Designing a minibinder against a cyanobacterial ATPase domain

Our target is the ATP-binding region ATPase domain protein from Cyanophyceae, or possibly one domain of it. The site is a helical surface where hydrophobic side chains lie among charged ones.

Target sequence: MNASPIESPQAIIFELCLPNQLSELERLNPWLEECAVTIGLSTRGTFRLQLLLEEVVMNIFENAYPNGGEHLIDIQLMARDTGLTIRIEDDGVAFDQTIVPEKAPISGLEEVQIGGIGLQLVHSYSDQQEYMRQDSKNILTLHLTDHDSEEN

Starting binder, 82 residues: MKTFKEIFDKVEEILKKLSPPALEGFKKFRKEFEKVPPEDSEEDILALKAFVRILIKKLKYKDKKNGGDNSYYFDLLEKAIR

The two are predicted to dock like this:
């Protein structure tokens, strides 16, 4: 019997694929509610997860497809005993959602403060954020610890 | 130094004039929000502001499709969450 944990049999994986249309955003929260019930998130945890991901997906709708077209946004939620990992992929133009306006590079001259509230929420409601541009895709990974498993 | 009540009340006041259907949806959200015990009021105010930001974008989209010019009310909504 191995003493070291192995990351595979303990994970529960959920997937959703959304077209890049504003009307499809309404599918997100019911899907997240089903995920939350399955993994036993608290009411507060479910609410925060829904708001976080609605913000992330809206940022993609607004920024990833300036020329329009039909595209898909892939969302994977992986639940473990230690917390949640959410991976969001789009095939749009490069757009790093982890950049918070208050942390703009001093040497960079960025005039864009668009979505500052939303970008602050991503950092406030997740414990770690990672962005990667690979194979013409934006890949955002968010990590949430299971701090909302306690009830009052 | 805005409170949840100040933001909620102000947004509802504006939506009453701008979009009664959006007001009804926002009131439903308010009821759900108020069920969730806050752990950090600053963080929860940020969450409320983020929700209103998304609402504003959805309303602007619909207004543009319908040929509306409700920029005055959108400016008021944005001010309510600054």
């Amino acid at each position: 019997m191995n003493a070291s944990p192995i990351e595979s049999p303990q994970a529960i994986i959920f997937e959703l694929c959304l077209p890049n249309q504003l009307s499809e955003l309404e599918r997100l929260n019911p899907w997240l509610e089903e995920c939350a019930v399955t993994i036993g998130l608290s009411t507060r945890g479910t609410f925060r997860l829904q708001l976080l991901l609605e913000e992330v997906v809206m940022n993609i709708f607004e920024n990833a497809y300036p020329n329009g077209g039909e595209h898909l946004i892939d969302i994977q939620l992986m639940a473990r005993d230690t917390g949640l990992t959410i991976r969001i992929e789009d095939d749009g133009v490069a757009f790093d959602q982890t950049i918070v306006p208050e942390k703009a590079p001093i040497s960079g001259l960025e005039e864009v403060q668009i979505g500052g509230i939303g970008l602050q929420l991503v950092h406030s409601y997740s414990d770690q954020q990672e962005y990667m541009r690979q194979d013409s895709k934006n890949i955002l990974t968010l990590h949430l610890t299971d701090h909302d498993s306690e009830e009052n | 130094m805005k409170t949840f009540k100040e933001i909620f009340d102000k947004v509802e006041e504006i939506l009453k004039k701008l979009s009664p259907p959006a007001l009804e949806g926002f009131k439903k959200f308010r009821k759900e929000f108020e069920k969730v015990p806050p752990e950090d009021s600053e963080e929860d105010i940020l969450a409320l502001k983020a929700f209103v930001r998304i609402l504003i974008k959805k309303l602007k989209y619909k207004d543009k499709k319908n040929g509306g010019d409700n920029s005055y009310y959108f400016d008021l909504l944005e001010k309510a969450i600054r």

The structures and changes in binding we discuss are all computed from models of the complex, and none is measured.

At the start, the binder's second helix rests against the target's F47 and R44. Its third helix runs from the target's R48 and Y125, across L51, I117 and L121, to E54, E55, E62 and L22. We compare each mutant with the reference, meaning the best design so far.

1. F29Y/A50R is predicted to bind much worse. Originally, binder F29 touches target F47 and binder A50 touches target L121. The mutant cannot be placed reliably, so we have no new contacts to read. A long, charged arginine may fit poorly beside that leucine, though the tyrosine could also contribute.

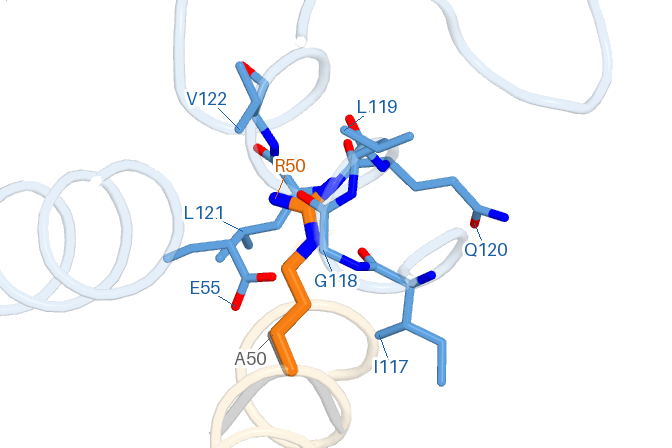
A50R laid onto the earlier pose near target E55, I117 and L121, with the old side chain gray, the new one orange and target residues blue. The close-ups each come from a single predicted structure, whose polar contacts are dashed; the text goes by what most predictions agree on, which may be fewer bonds.

2. V36I/K58R is expected to reduce affinity. Binder I36 adds target T43 to the valine's contacts with R44 and F47. Binder R58 keeps the lysine's salt bridge to target E54 and its contact with L22, and also reaches L25 and M58. These added contacts do not explain the decline.

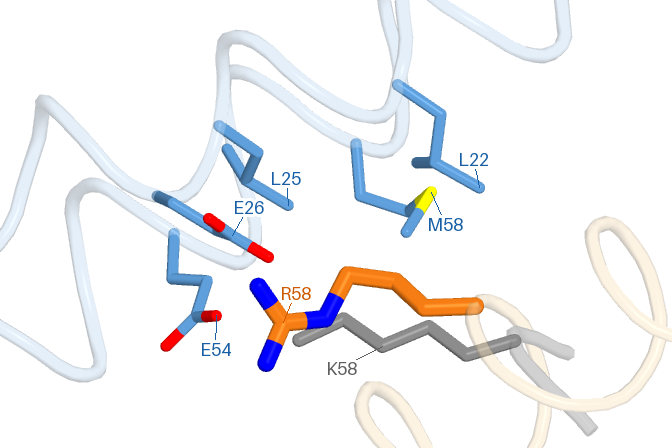
K58R with target L22, L25, E54 and M58.

3. For D44N/Y61R, predicted affinity is much lower, and the model finds no dependable pose. The mutations remove the charge with which binder D44 pairs with target R44, and the ring that binder Y61 lays against target L22. Either could matter, and arginine seems an awkward partner for leucine.

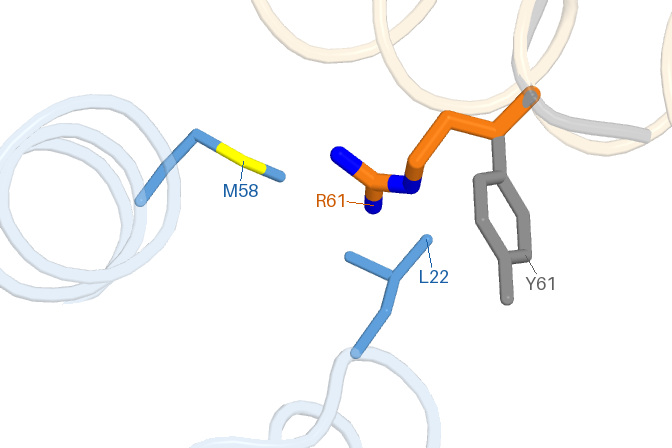
Y61R laid onto the earlier pose, with target L22 and M58.

4. P37E/D44G is predicted to bind better and becomes the reference. Binder G44 gives up the aspartate's salt bridge to target R44, but E37, in the loop, now forms one. The backbone hydrogen bond to R44 shifts from binder position 37 to V36. Perhaps the loop presents an acid to this arginine more favorably. Evidently, position 44 need not supply it.

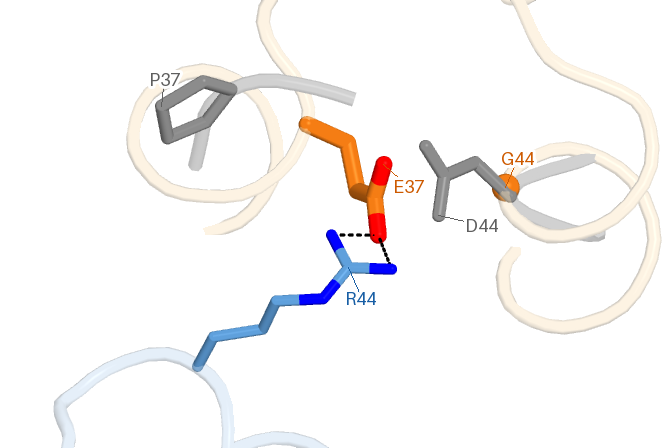
P37E and D44G beside target R44, with the old binder laid onto the new pose.

5. I54A/Y61Q is expected to reduce affinity sharply. In the reference, binder I54 lies against target E54 and E55, and Y61 against target L22. The mutant's placement is too uncertain to interpret. Alanine is smaller and glutamine more polar, so lost nonpolar packing at either position is a plausible cause.

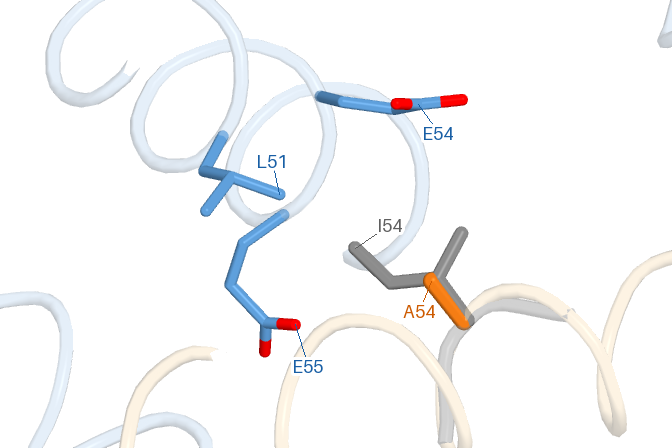
I54A laid onto the earlier pose, with target L51, E54 and E55.

6. With F29L/K57L, predicted affinity is about unchanged, and we keep the reference. Binder L29 loses the contact with target F47, while L57 still touches target M58 but cannot bridge to E62. New contacts elsewhere, including a salt bridge from binder E37 to target R48, may compensate.

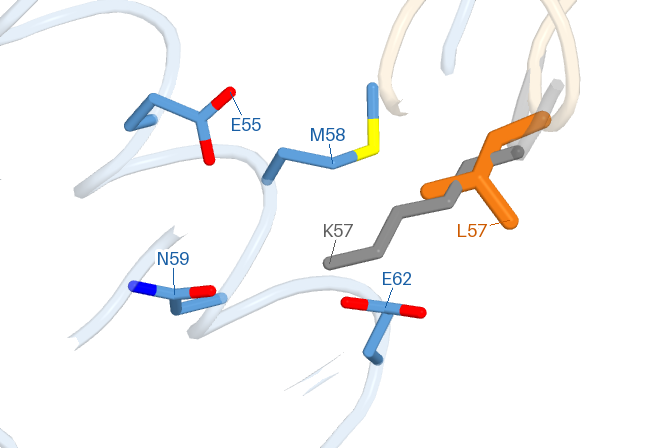
K57L with target E55, M58, N59 and E62.

7. E43P/K58L is predicted to bind worse. Binder E43 has salt bridges to target R44 and R48, a hydrogen bond to S124 and a contact with Y125, whereas proline only grazes S124 and may disturb the helix. Binder L58 trades the bridge to target E54 for packing against L22. Both mutations remove charge pairs, so we cannot single one out.

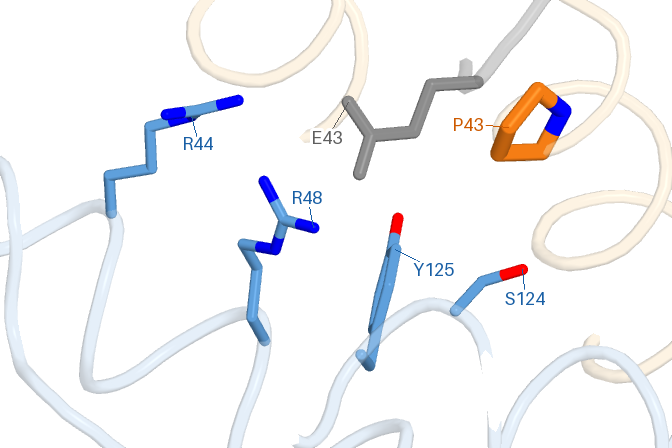
E43P with target R44, R48, S124 and Y125.

8. A47W/K57V lowers predicted affinity. Binder A47 hardly reaches the target, whereas tryptophan contacts its R48, L51, L121 and Y125 and hydrogen-bonds to Y125. Binder V57 touches target L22 and M58 but loses the E62 bridge, and binder A50 comes away from target L121. The large ring may displace its neighbors, although the valine could be responsible instead.

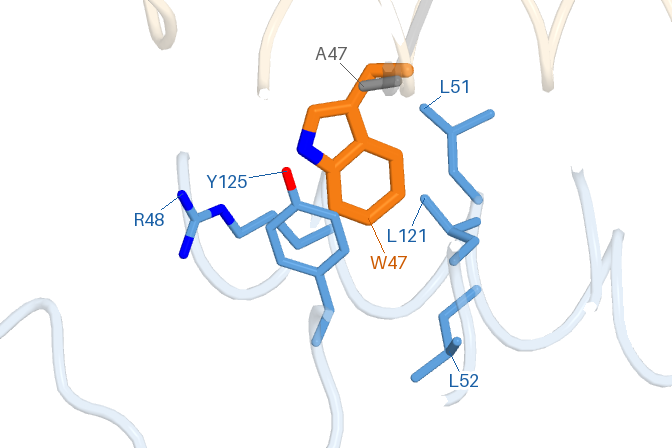
A47W with target R48, L51, L121 and Y125.

9. E37Y/F51I is predicted to bind far worse. Binder Y37 rests on target F47 in place of the salt bridge to R44, and binder V36 loses target T43 and F47. Binder I51 keeps the phenylalanine's contact with target L51 and adds F47. The loop probably misses its acid, though losing the ring at 51 may also cost something.

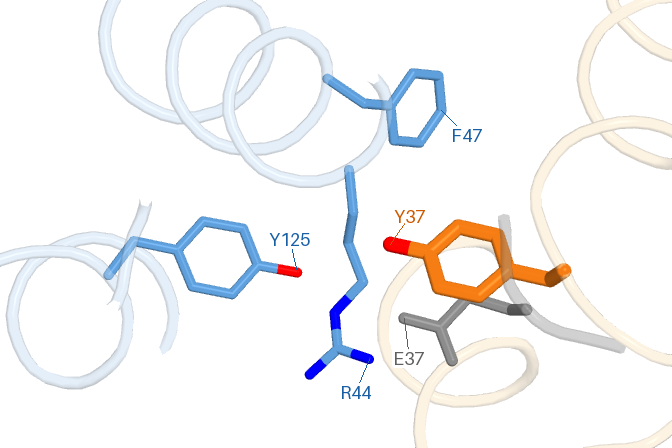
E37Y with target R44, F47 and Y125.

10. For I54H/K58M, predicted affinity is lower. Binder H54 stays against target E54 and E55 and adds a hydrogen bond to E55. Binder M58 contacts target L22 but gives up the E54 bridge. All three mutants that replace K58 have declined, which suggests that lysine suits this spot, although each carries a second mutation.

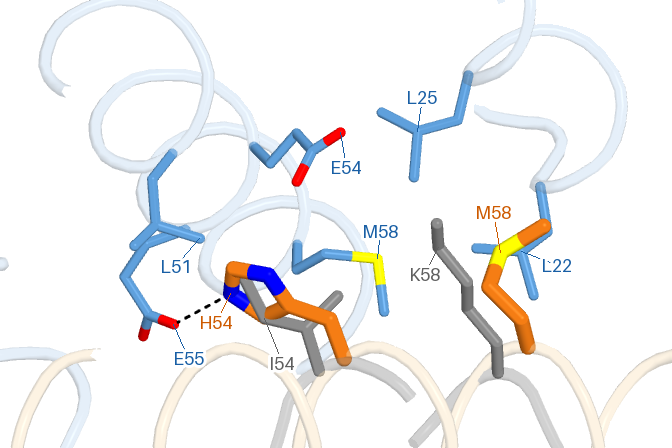
I54H and K58M with target L22, E54, E55 and M58.

11. A50I/K57Y is predicted to bind about as well as the reference, which stays. Where alanine touches only target L121, binder I50 also reaches L51, E55 and I117. Binder Y57 keeps target M58 and E62 and adds L22, but has no charge for a salt bridge. Better filling at 50 may offset that loss.

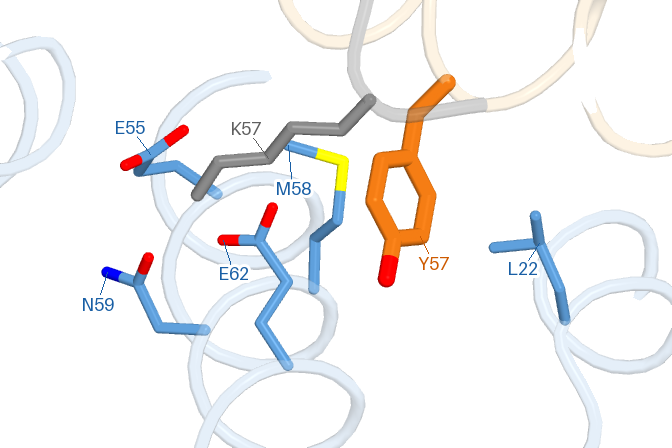
K57Y with target L22, E55, M58, N59 and E62.

12. V36I/K57R is expected to enhance affinity greatly, and we carry both mutations forward. Binder I36 touches the same target T43, R44 and F47 as valine, without the backbone hydrogen bond. Where lysine bridges only to target E62, binder R57 bridges to both E55 and E62, hydrogen-bonds to N59 and still lies against M58. Arginine's broad guanidinium group can serve several partners at once. It is the likelier source of the gain, since V36I also appears in the unfavorable second mutant, but neither mutation is tested alone.

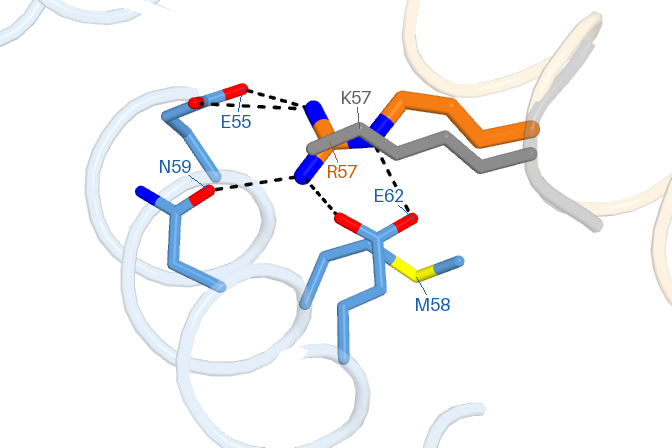
K57R with target E55, M58, N59 and E62.

13. With L46Q/A50V, predicted affinity falls steeply. Binder Q46 barely keeps the leucine's contact with target Q120, and V50 touches target I117 instead of L121. Binder K49 also loses target I117, and binder I54 loses target E55. A polar side chain at 46 may loosen this largely hydrophobic stretch.

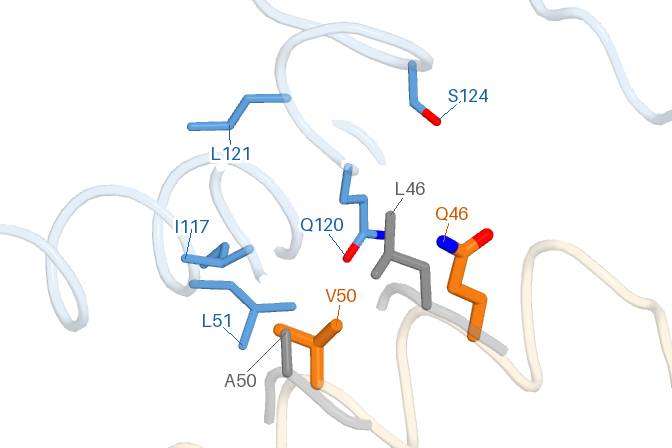
A50V and L46Q with target L51, I117, Q120 and L121.

14. I36V/A50E is predicted to bind much worse. Back at valine, binder position 36 keeps target T43 and R44 but loses F47. Binder E50 still touches target L121, but brings a negative charge close to target E55. Repulsion and the cost of burying an acid are likely explanations, possibly compounded by the smaller residue at 36.

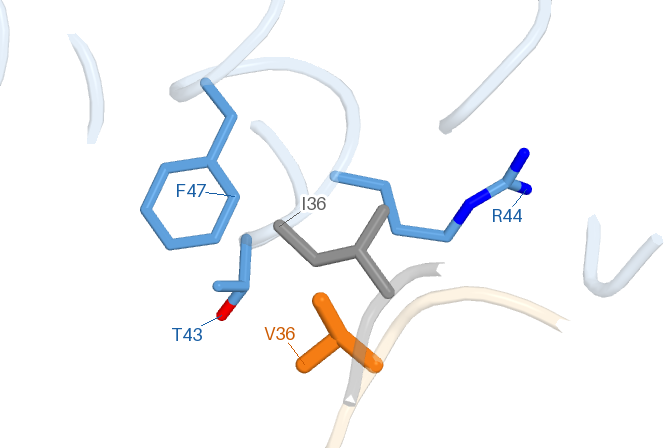
I36V with target T43, R44 and F47.

15. A50V/F51W is expected to enhance affinity and becomes the reference. Binder V50 extends the alanine's contact with target L121 to L51, E55 and I117. Binder W51 spans target F47 and L51, where phenylalanine touches only L51, and binder L46 replaces K49 against target I117. The pair seems to fill the hydrophobic center more completely. A50V fares very differently beside L46Q, so any benefit from valine appears to depend on its neighbors.

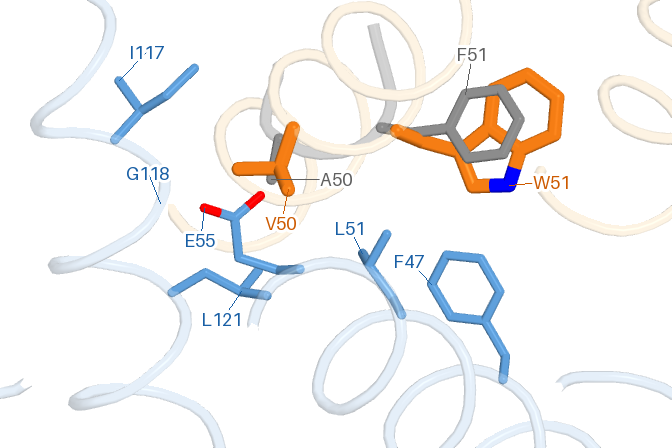
A50V and F51W with target F47, L51, E55, I117 and L121.

16. K49L/Y61V leaves predicted affinity essentially level, and neither mutation is kept. Binder position 49 only brushes target I117 as either lysine or leucine. Binder V61 touches target L22 just as tyrosine does, suggesting that a nonpolar side chain can serve here without a ring.

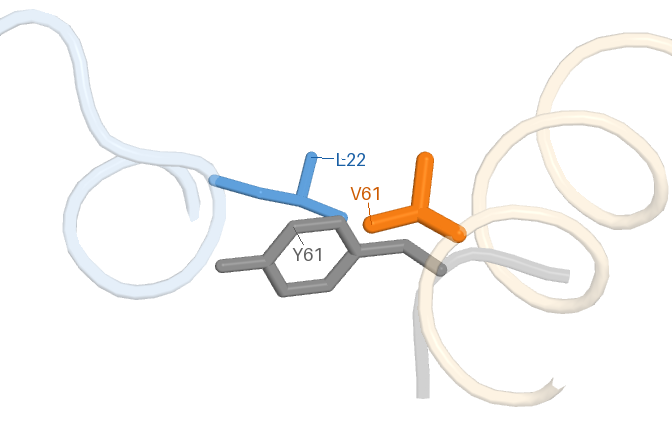
Y61V with target L22.

The best design overall is mutant 15, which carries V36I/P37E/D44G/A50V/F51W/K57R. It has a confidently modelled interface and is predicted to bind far better than the starting design.

Final sequence: MKTFKEIFDKVEEILKKLSPPALEGFKKFRKEFEKIEPEDSEEGILALKVWVRILIRKLKYKDKKNGGDNSYYFDLLEKAIR

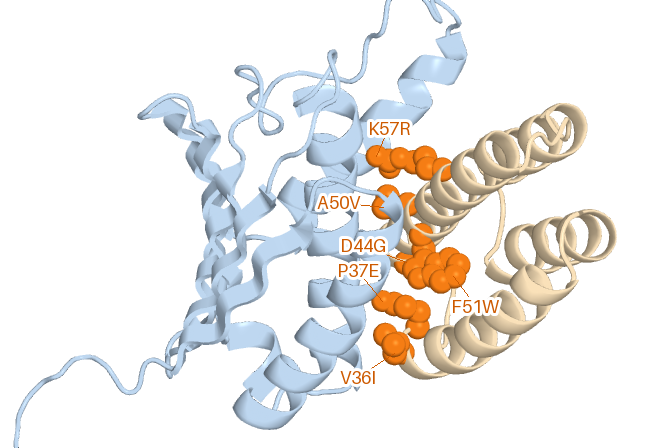
The final complex, with the target pale blue, the binder pale orange and the side chains that differ from the start as orange spheres.

So what does this target want? Our mutations come in pairs, so preferences at single positions remain inferences. The predictions favor a well-filled hydrophobic center: leucine at binder position 46, a modest branched side chain at 50 and a large aromatic at 51, together covering target F47, L51, I117 and L121. Binder F29, F33 and I36 complete the packing around target F47. Binder I54 lies along target E54 and E55, and a tyrosine or valine at 61 covers target L22.

Around that center, the predictions favor complementary charges: glutamate at binder position 37 for target R44, arginine at 57 for target E55 and E62, and lysine at 58 for target E54. They argue against either charge at binder position 50, glutamine at 46, proline at 43, alanine at 54, and arginine or glutamine at 61. They also caution against adding bulk, such as tryptophan at 47, or giving up salt bridges just to gain more contacts.